Q: The target is a cupin domain-containing protein, with this sequence: MGMYRIFAGSDGESHIEELKLADHPELGAMTNVSEVKVQEFEGTRNMPLHPLPERRLIIHLSGEVEITTSDGAKQIFRAGDVRLMDDVTGKGHAHVDLTPSEAVYIILTD

The starting minibinder is: DSLKDEDQFLKIMEKGLRIAIKIIKKKIKKSKGNNGDLKEKLRRLKKILKEVREERKEVKKEMKKKDKDGDA

In silico complex, binder last:
């Protein structure tokens, strides 16, 4: 299980970091789950840089998805990998489906 | 306290996984057969939930150890 956070820096660029849970006080600000969805994707998503309208915690169940941050970093997410999507401002991230995939989407509110 | 924040994150993951499992179990019940894909999805969800629960157990163990050693 690899856990990662995608976030917007003060410069408007997006970045990706490995979540070492003990080092991230922003995790304690997660107070509410507004929705949980189990999503299935055909493998056709190819999305340019975009921010998200809200924070999401995404748990991958199958397939391969590549996330690219605006600083040029890339990470492939597979079954058991987790990504906390915190890039609600700035340039955001790009998303490429490498295969069909399935994931749990946990929508977060403050 | 970083251990508290870690447990809160894992608690949110656990809650989300439990809800997802309930969703998939409902779909299996309604499927009336040919639900191998749904059963595989359920197996994957349960595996991840087990891993999250094991991690929470370790975090809580560390919190208990920290309390027993006293405050610095």
């Amino acid at each position: 299980m690899g856990m990662y956070r995608i976030f917007a820096g003060s410069d408007g660029e997006s970045h990706i970091e490995e979540l070492k849970l003990a080092d991230h006080p922003e995790l304690g600000a997660m107070t509410n789950v507004s929705e949980v969805k189990v999503q299935e994707f055909e493998g056709t998503r190819n999305m340019p840089l975009h921010p998200l309208p809200e924070r999401r915690l995404i748990i991958h169940l199958s397939g391969e998805v590549e996330i690219t941050t605006s600083d040029g970093a890339k990470q492939i997410f597979r079954a058991g990998d987790v990504r906390l999507m915190d890039d609600v401002t700035g340039k955001g991230h790009a998303h490429v489906d490498l295969t069909p995939s399935e994931a749990v989407y946990i929508i977060l509110t403050d | 306290d970083s251990l508290k924040d870690e447990d809160q994150f894992l608690k949110i993951m656990e809650k989300g996984l439990r809800i997802a499992i309930k969703i998939i179990k409902k779909k299996i019940k309604k499927s009336k057969g040919n639900n191998g894909d749904l059963k595989e999805k359920l197996r994957r969800l349960k595996k991840i939930l087990k891993e999250v629960r094991e991690e929470r157990k370790e975090v809580k163990k560390e919190m208990k150890k920290k309390d027993k050693d006293g405050d610095a």

A: All structures here are computed, and effects on binding are judged from those predictions, not from measurements.

Q: What happens with glutamate 6 to valine plus phenylalanine 9 to serine in the binder's first helix?

A: Glu6 rests on target Leu21, and Phe9 sits among target Leu19, Leu21, Leu27, Met30 and Leu57. Predicted affinity decreases sharply, and no reliable binding pose emerges. A small polar serine probably leaves that hydrophobic pocket empty, though the pair cannot separate the two effects.

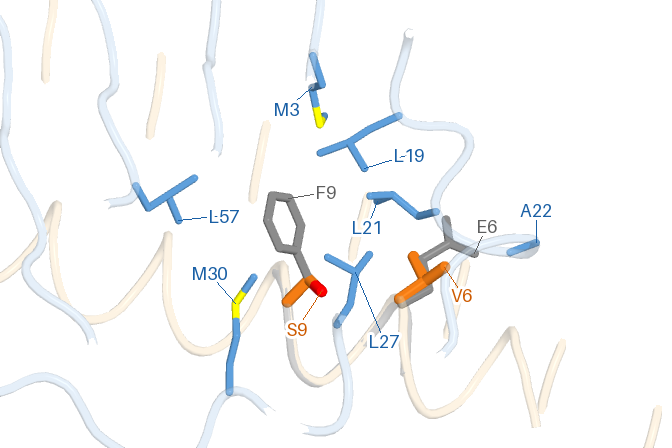
Phenylalanine 9 to serine and glutamate 6 to valine, overlaid on the earlier pose near target Leu21, Leu27 and Met30, with old side chains gray, new ones orange and target residues blue. These views use one predicted model apiece and draw its polar contacts as dashes; the text follows the consensus of the predictions, so the two can differ.

Q: And isoleucine 23 to phenylalanine, in the same helix?

A: Ile23 only grazes target Val36. The variant is far inferior by the score. The ring reaches target Val38, but the binder's Ile24 loses that contact, and its Lys41 and Arg44 lose polar links to the target. The extra bulk may disturb the seating of both helices.

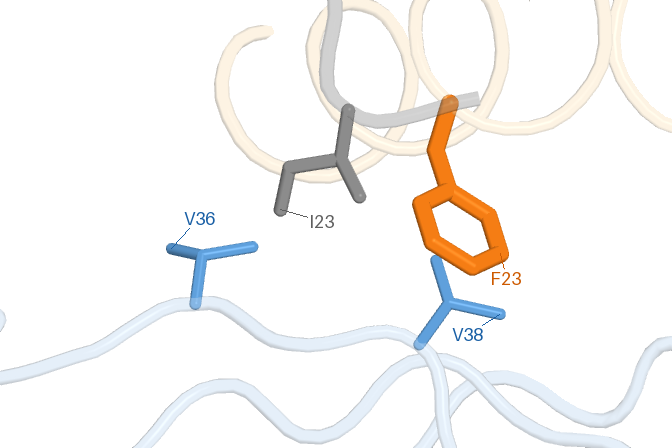
Isoleucine 23 to phenylalanine, beside target Val36 and Val38.

Q: What about alanine 20 to methionine with arginine 44 to tryptophan?

A: Ala20 lies against target Val104, while Arg44, in the second helix, hydrogen-bonds to the backbone of target Leu61. The pair is expected to hurt badly, leaving the binder's placement uncertain. Crowding at 20 or losing the hydrogen bond could be responsible.

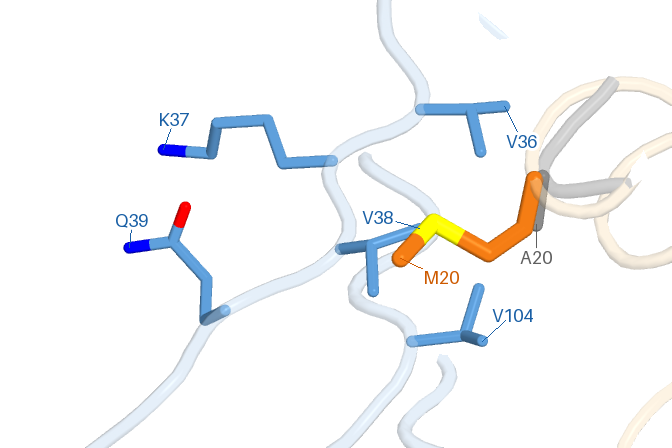
Alanine 20 to methionine, overlaid on the earlier pose near target Val36, Val38 and Val104.

Q: How does glycine 16 to asparagine fare?

A: Gly16, in the first helix, brushes target Val36, Val104 and Ile106. This is a much poorer predicted binder, with no dependable pose. Glycine has no side chain, which probably lets the helix lie close to these hydrophobic strand residues.

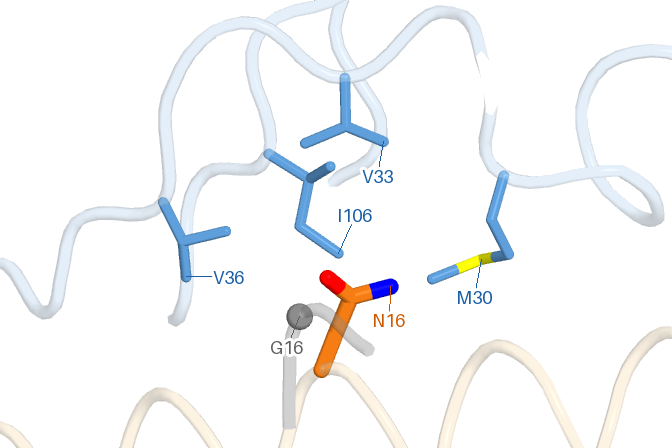
Glycine 16 to asparagine, near target Val33, Val36 and Ile106.

Q: And glycine 16 to glutamine with arginine 44 to histidine?

A: These replace the same close-lying glycine and the arginine bonded to target Leu61. They are predicted to impair binding severely, and the complex is not confidently placed. Crowding at 16 would fit the asparagine result, but histidine may contribute.

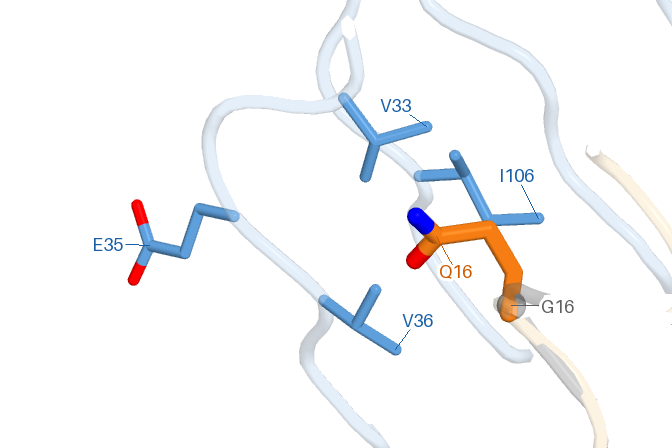
Glycine 16 to glutamine, overlaid on the earlier pose near target Val33, Val36 and Ile106.

Q: What if arginine 44 to histidine comes with glutamate 6 to aspartate?

A: The original residues contact target Leu61 and Leu21, respectively. Predicted affinity decreases. The binder shifts, Asp6 hydrogen-bonds to target His24, and His44 only skims target Ala79 and Gly80. Either shorter side chain could be at fault. Since a pose survives with His44 here, glutamine looks the likelier cause of the previous collapse.

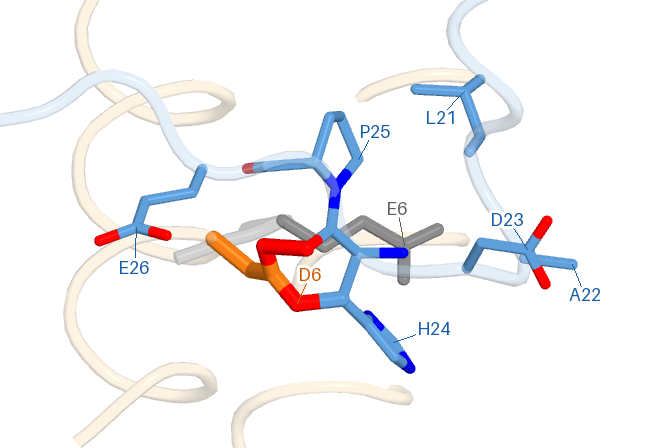
Glutamate 6 to aspartate, near target Leu21 and His24.

Q: What does alanine 20 to arginine do?

A: It replaces the methyl group facing target Val104. The variant is greatly inferior by the score and finds no convincing pose. A long, charged side chain probably has neither room nor a partner among the target's valines.

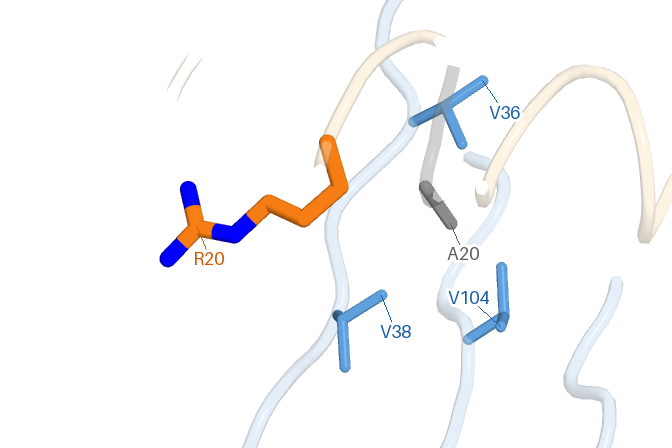
Alanine 20 to arginine, by target Val36, Val38 and Val104.

Q: And serine 2 to arginine with phenylalanine 9 to tryptophan?

A: Ser2, near the binder's tip, touches target Ala22, and Phe9 occupies the leucine-rich pocket. The combination is expected to hurt greatly, with no trustworthy pose. Tryptophan may be too large for the pocket, although the arginine's share is unknown.

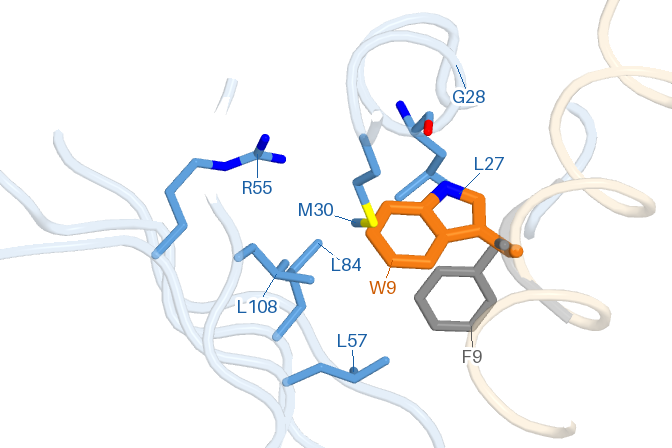
Phenylalanine 9 to tryptophan, overlaid on the earlier pose near target Leu27, Met30 and Leu57.

Q: How about isoleucine 23 to valine?

A: Ile23 has just its light contact with target Val36. Shortening it is predicted to impair binding. Val23 makes no lasting contact with the target. Taken with phenylalanine, this suggests a site where isoleucine has enough reach without excess bulk.

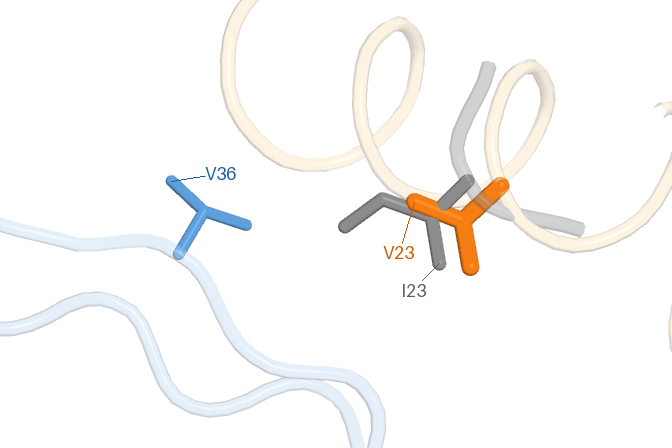
Isoleucine 23 to valine, opposite target Val36.

Q: And alanine 20 to tyrosine?

A: This again replaces the small contact with target Val104. Predicted affinity decreases steeply, and no reliable pose remains. Methionine, arginine and tyrosine differ in chemistry but are all much larger than alanine, so lack of space is the simplest inference.

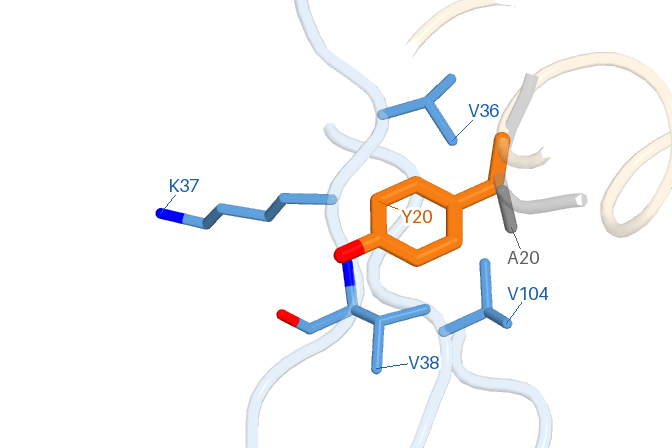
Alanine 20 to tyrosine, near target Val36, Val38 and Val104.

Q: What comes of serine 2 to alanine with glycine 16 to alanine?

A: Ser2 touches target Ala22, and Gly16 lies close over the target's strands. The result is a far poorer predicted binder whose position is unresolved. Alanine usually stabilizes a helix relative to glycine, but here even a methyl group may be too much. Position 2 changes as well, so that remains an inference.

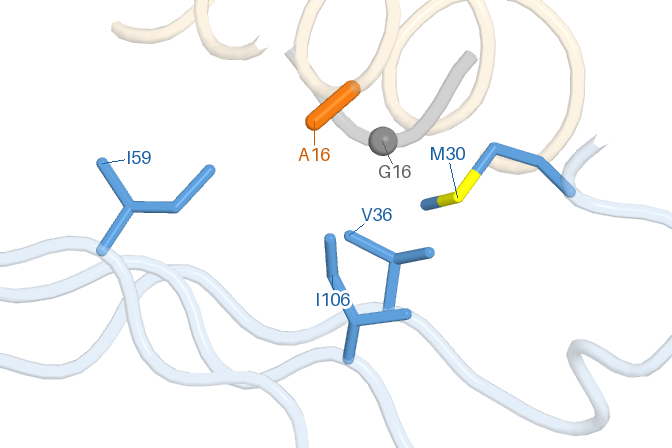
Glycine 16 to alanine, near target Val36, Ile59 and Ile106.

Q: What about isoleucine 12 to glutamine?

A: Ile12, in the first helix, leans on target Met30. The substitution is predicted to improve binding, and this becomes the best design so far. Gln12 lies along target Thr31 and Asn32 and hydrogen-bonds to the backbone of Val33. The binder's Phe9 also trades target Met30 and Leu57 for Thr31. The likely benefit is an amide that satisfies a backbone group, which isoleucine cannot do.

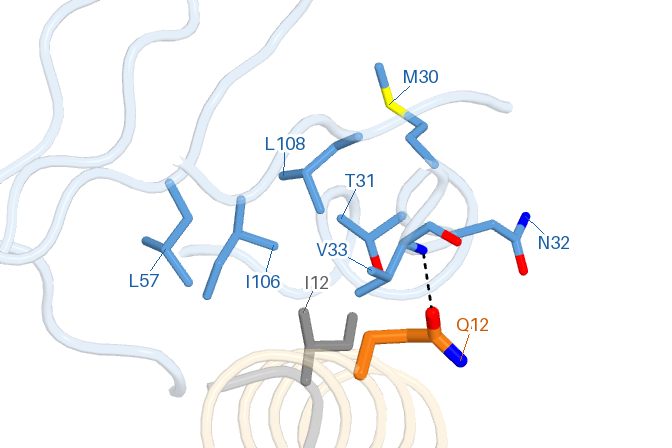
Isoleucine 12 to glutamine, by target Met30, Thr31, Asn32 and Val33.

Q: With Gln12 in place, what does aspartate 37 to arginine do?

A: Asp37, in the second helix, has no persistent target contact. Predicted affinity increases, and the substitution is kept. Arg37 forms a salt bridge with target Glu102, and the binder's Lys41 gains one with target Glu40. Swapping a short negative side chain for a long positive one probably suits this acidic patch.

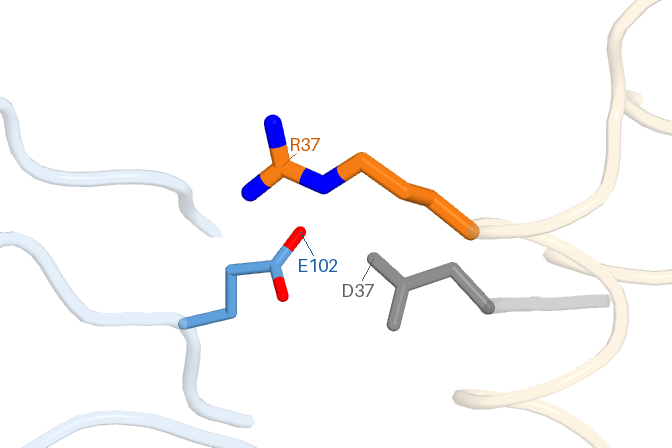
Aspartate 37 to arginine, with target Glu102.

Q: And glutamine 12 to leucine on that design?

A: Gln12 contacts target Thr31 and Asn32 and bonds to the Val33 backbone. The variant is inferior by the score, so glutamine stays. Leu12 nestles against target Met30, Val33 and Leu108 but cannot make the hydrogen bond. Both leucine and isoleucine trail glutamine, suggesting that this bond outweighs hydrophobic packing here.

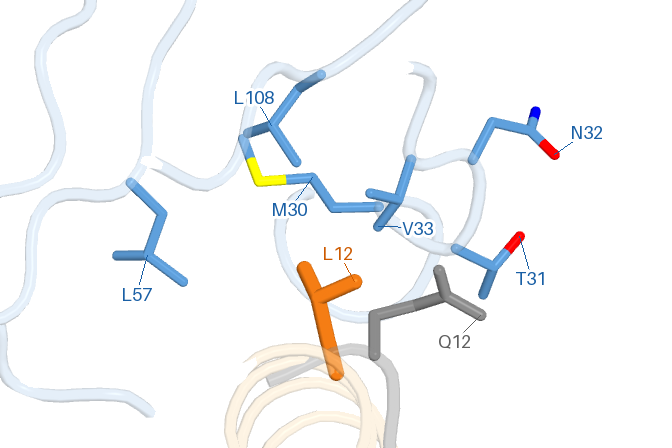
Glutamine 12 to leucine, near target Met30, Val33 and Leu108.

Q: How does serine 2 to asparagine fare?

A: In the best design so far, Ser2 has no stable hold on the target. Predicted affinity is essentially unchanged, and serine is retained. Asn2 hydrogen-bonds to the backbone of target Ala22 and touches Pro25. At an exposed helix end, such a bond may merely replace one with water.

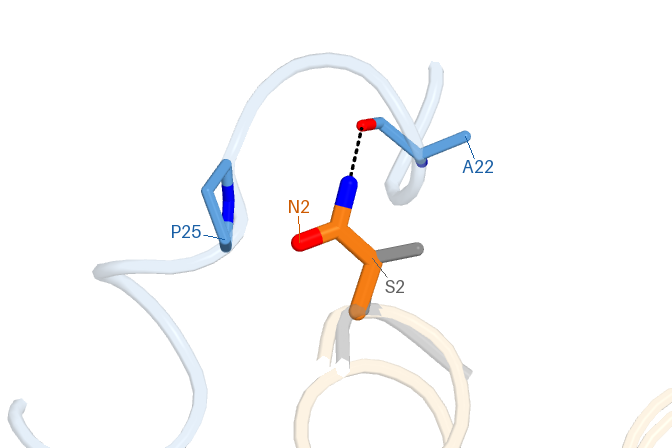
Serine 2 to asparagine, beside target Ala22 and Pro25.

Q: What about glutamine 8 to arginine with lysine 41 to leucine?

A: Gln8 rests on target Gly28. Lys41 forms salt bridges with target Glu40 and Glu102 and lies against Leu61. The variant is superior by the score, and both substitutions carry forward. Arg8 still touches Gly28, while Leu41 gives up the salt bridges but stays against Leu61 and Glu102. The binder's Arg37 gains a hydrogen bond to target Ser62, and its Phe9 reaches target Leu84. Leucine may suit Leu61 while Arg37 supplies the charge, but neither substitution can be credited alone.

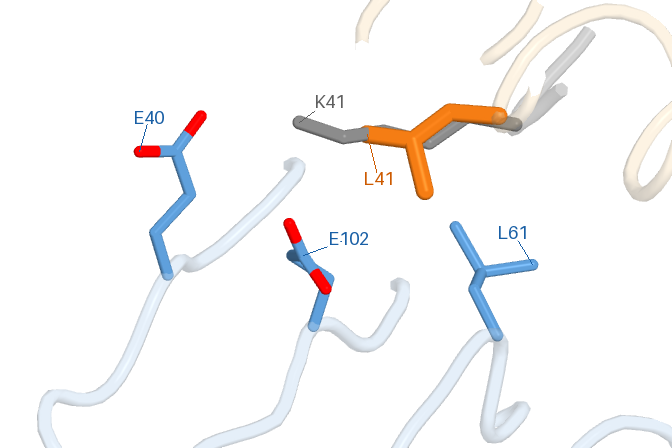
Lysine 41 to leucine, with target Glu40, Leu61 and Glu102.

Q: And glutamate 6 to glutamine with leucine 45 to alanine?

A: Glu6 now touches target Leu21 and Ala22, and Leu45, in the second helix, contacts target Leu61. The variant is about level by the score and is not adopted. Gln6 keeps the same partners, while Ala45 hardly reaches Leu61. Neither the charge at 6 nor the bulk at 45 seems essential, unless opposing effects cancel.

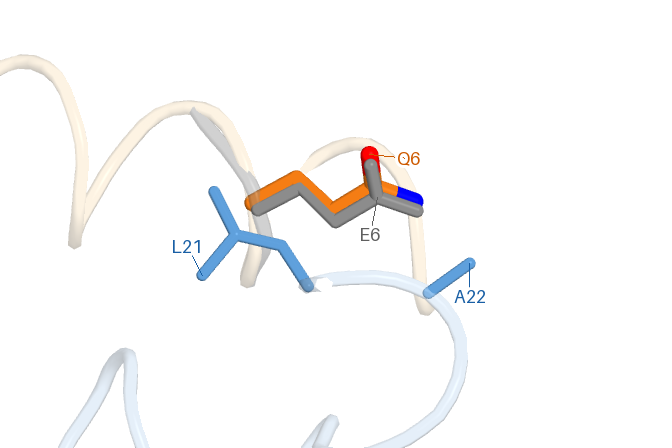
Glutamate 6 to glutamine, beside target Leu21 and Ala22.

Q: What does serine 2 to asparagine do now that Arg8 and Leu41 are present?

A: Ser2 here just brushes target Pro25. The substitution is expected neither to help nor to hurt, so serine remains. Asn2 sits more fully against Pro25, but this peripheral contact apparently adds little.

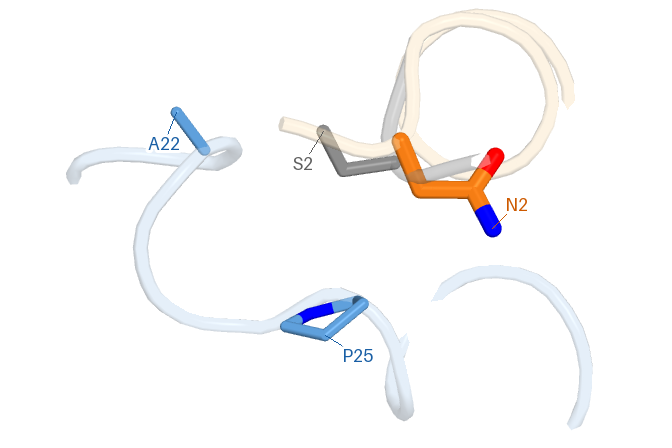
Serine 2 to asparagine, near target Ala22 and Pro25.

Q: And serine 2 to asparagine together with methionine 13 to leucine?

A: Ser2 skims target Pro25, and Met13, in the first helix, presses on target Leu57 and Val82. This is a comparable predicted binder and is not carried forward. Asn2 bonds to the backbone of target Ala22, while Leu13 keeps Leu57 and exchanges Val82 for Ile59. As asparagine alone makes little difference, position 13 appears to accept either similarly sized hydrophobic residue.

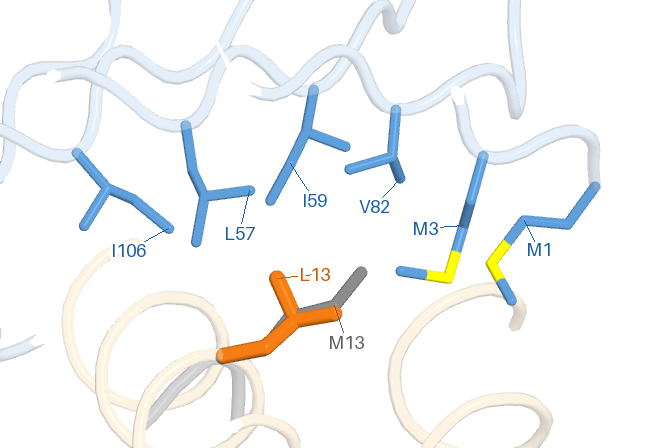
Methionine 13 to leucine, near target Leu57, Ile59 and Val82.

Q: Which design is best overall?

A: It combines isoleucine 12 to glutamine, aspartate 37 to arginine, glutamine 8 to arginine and lysine 41 to leucine. It is a far better predicted binder than the start, with a confidently modelled interface.

Its sequence is: DSLKDEDRFLKQMEKGLRIAIKIIKKKIKKSKGNNGRLKELLRRLKKILKEVREERKEVKKEMKKKDKDGDA

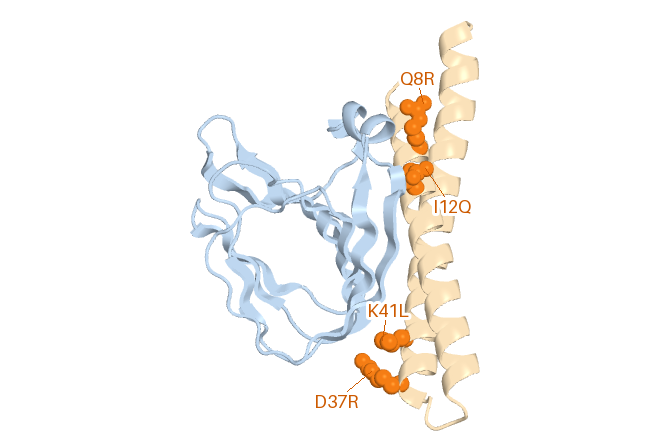
The final complex, with the target pale blue, the binder pale orange and side chains that differ from the start as orange spheres.

Q: What does this target want from a binder?

A: The predictions favor a first helix whose hydrophobic face fits the target closely. Phe9 fills the target's leucine-rich pocket, methionine or leucine at 13 meets target Leu57, and Ile23 reaches target Val36 and Val38. Between them, Gly16 and Ala20 appear to need their small size. Position 12 does best with glutamine, which bonds to the backbone of target Val33.

On the second helix, the predictions favor Arg37 beside target Glu102, with Arg44 bonded to the backbone of target Leu61. Leu41 against Leu61 is supported only in combination with Arg8.

They argue against enlarging 16 or 20, putting phenylalanine or valine at 23, and using leucine or isoleucine at 12. Replacing Phe9 or Arg44 also looks risky, though that evidence comes only from paired substitutions. Extra contacts at position 2 bring no predicted gain.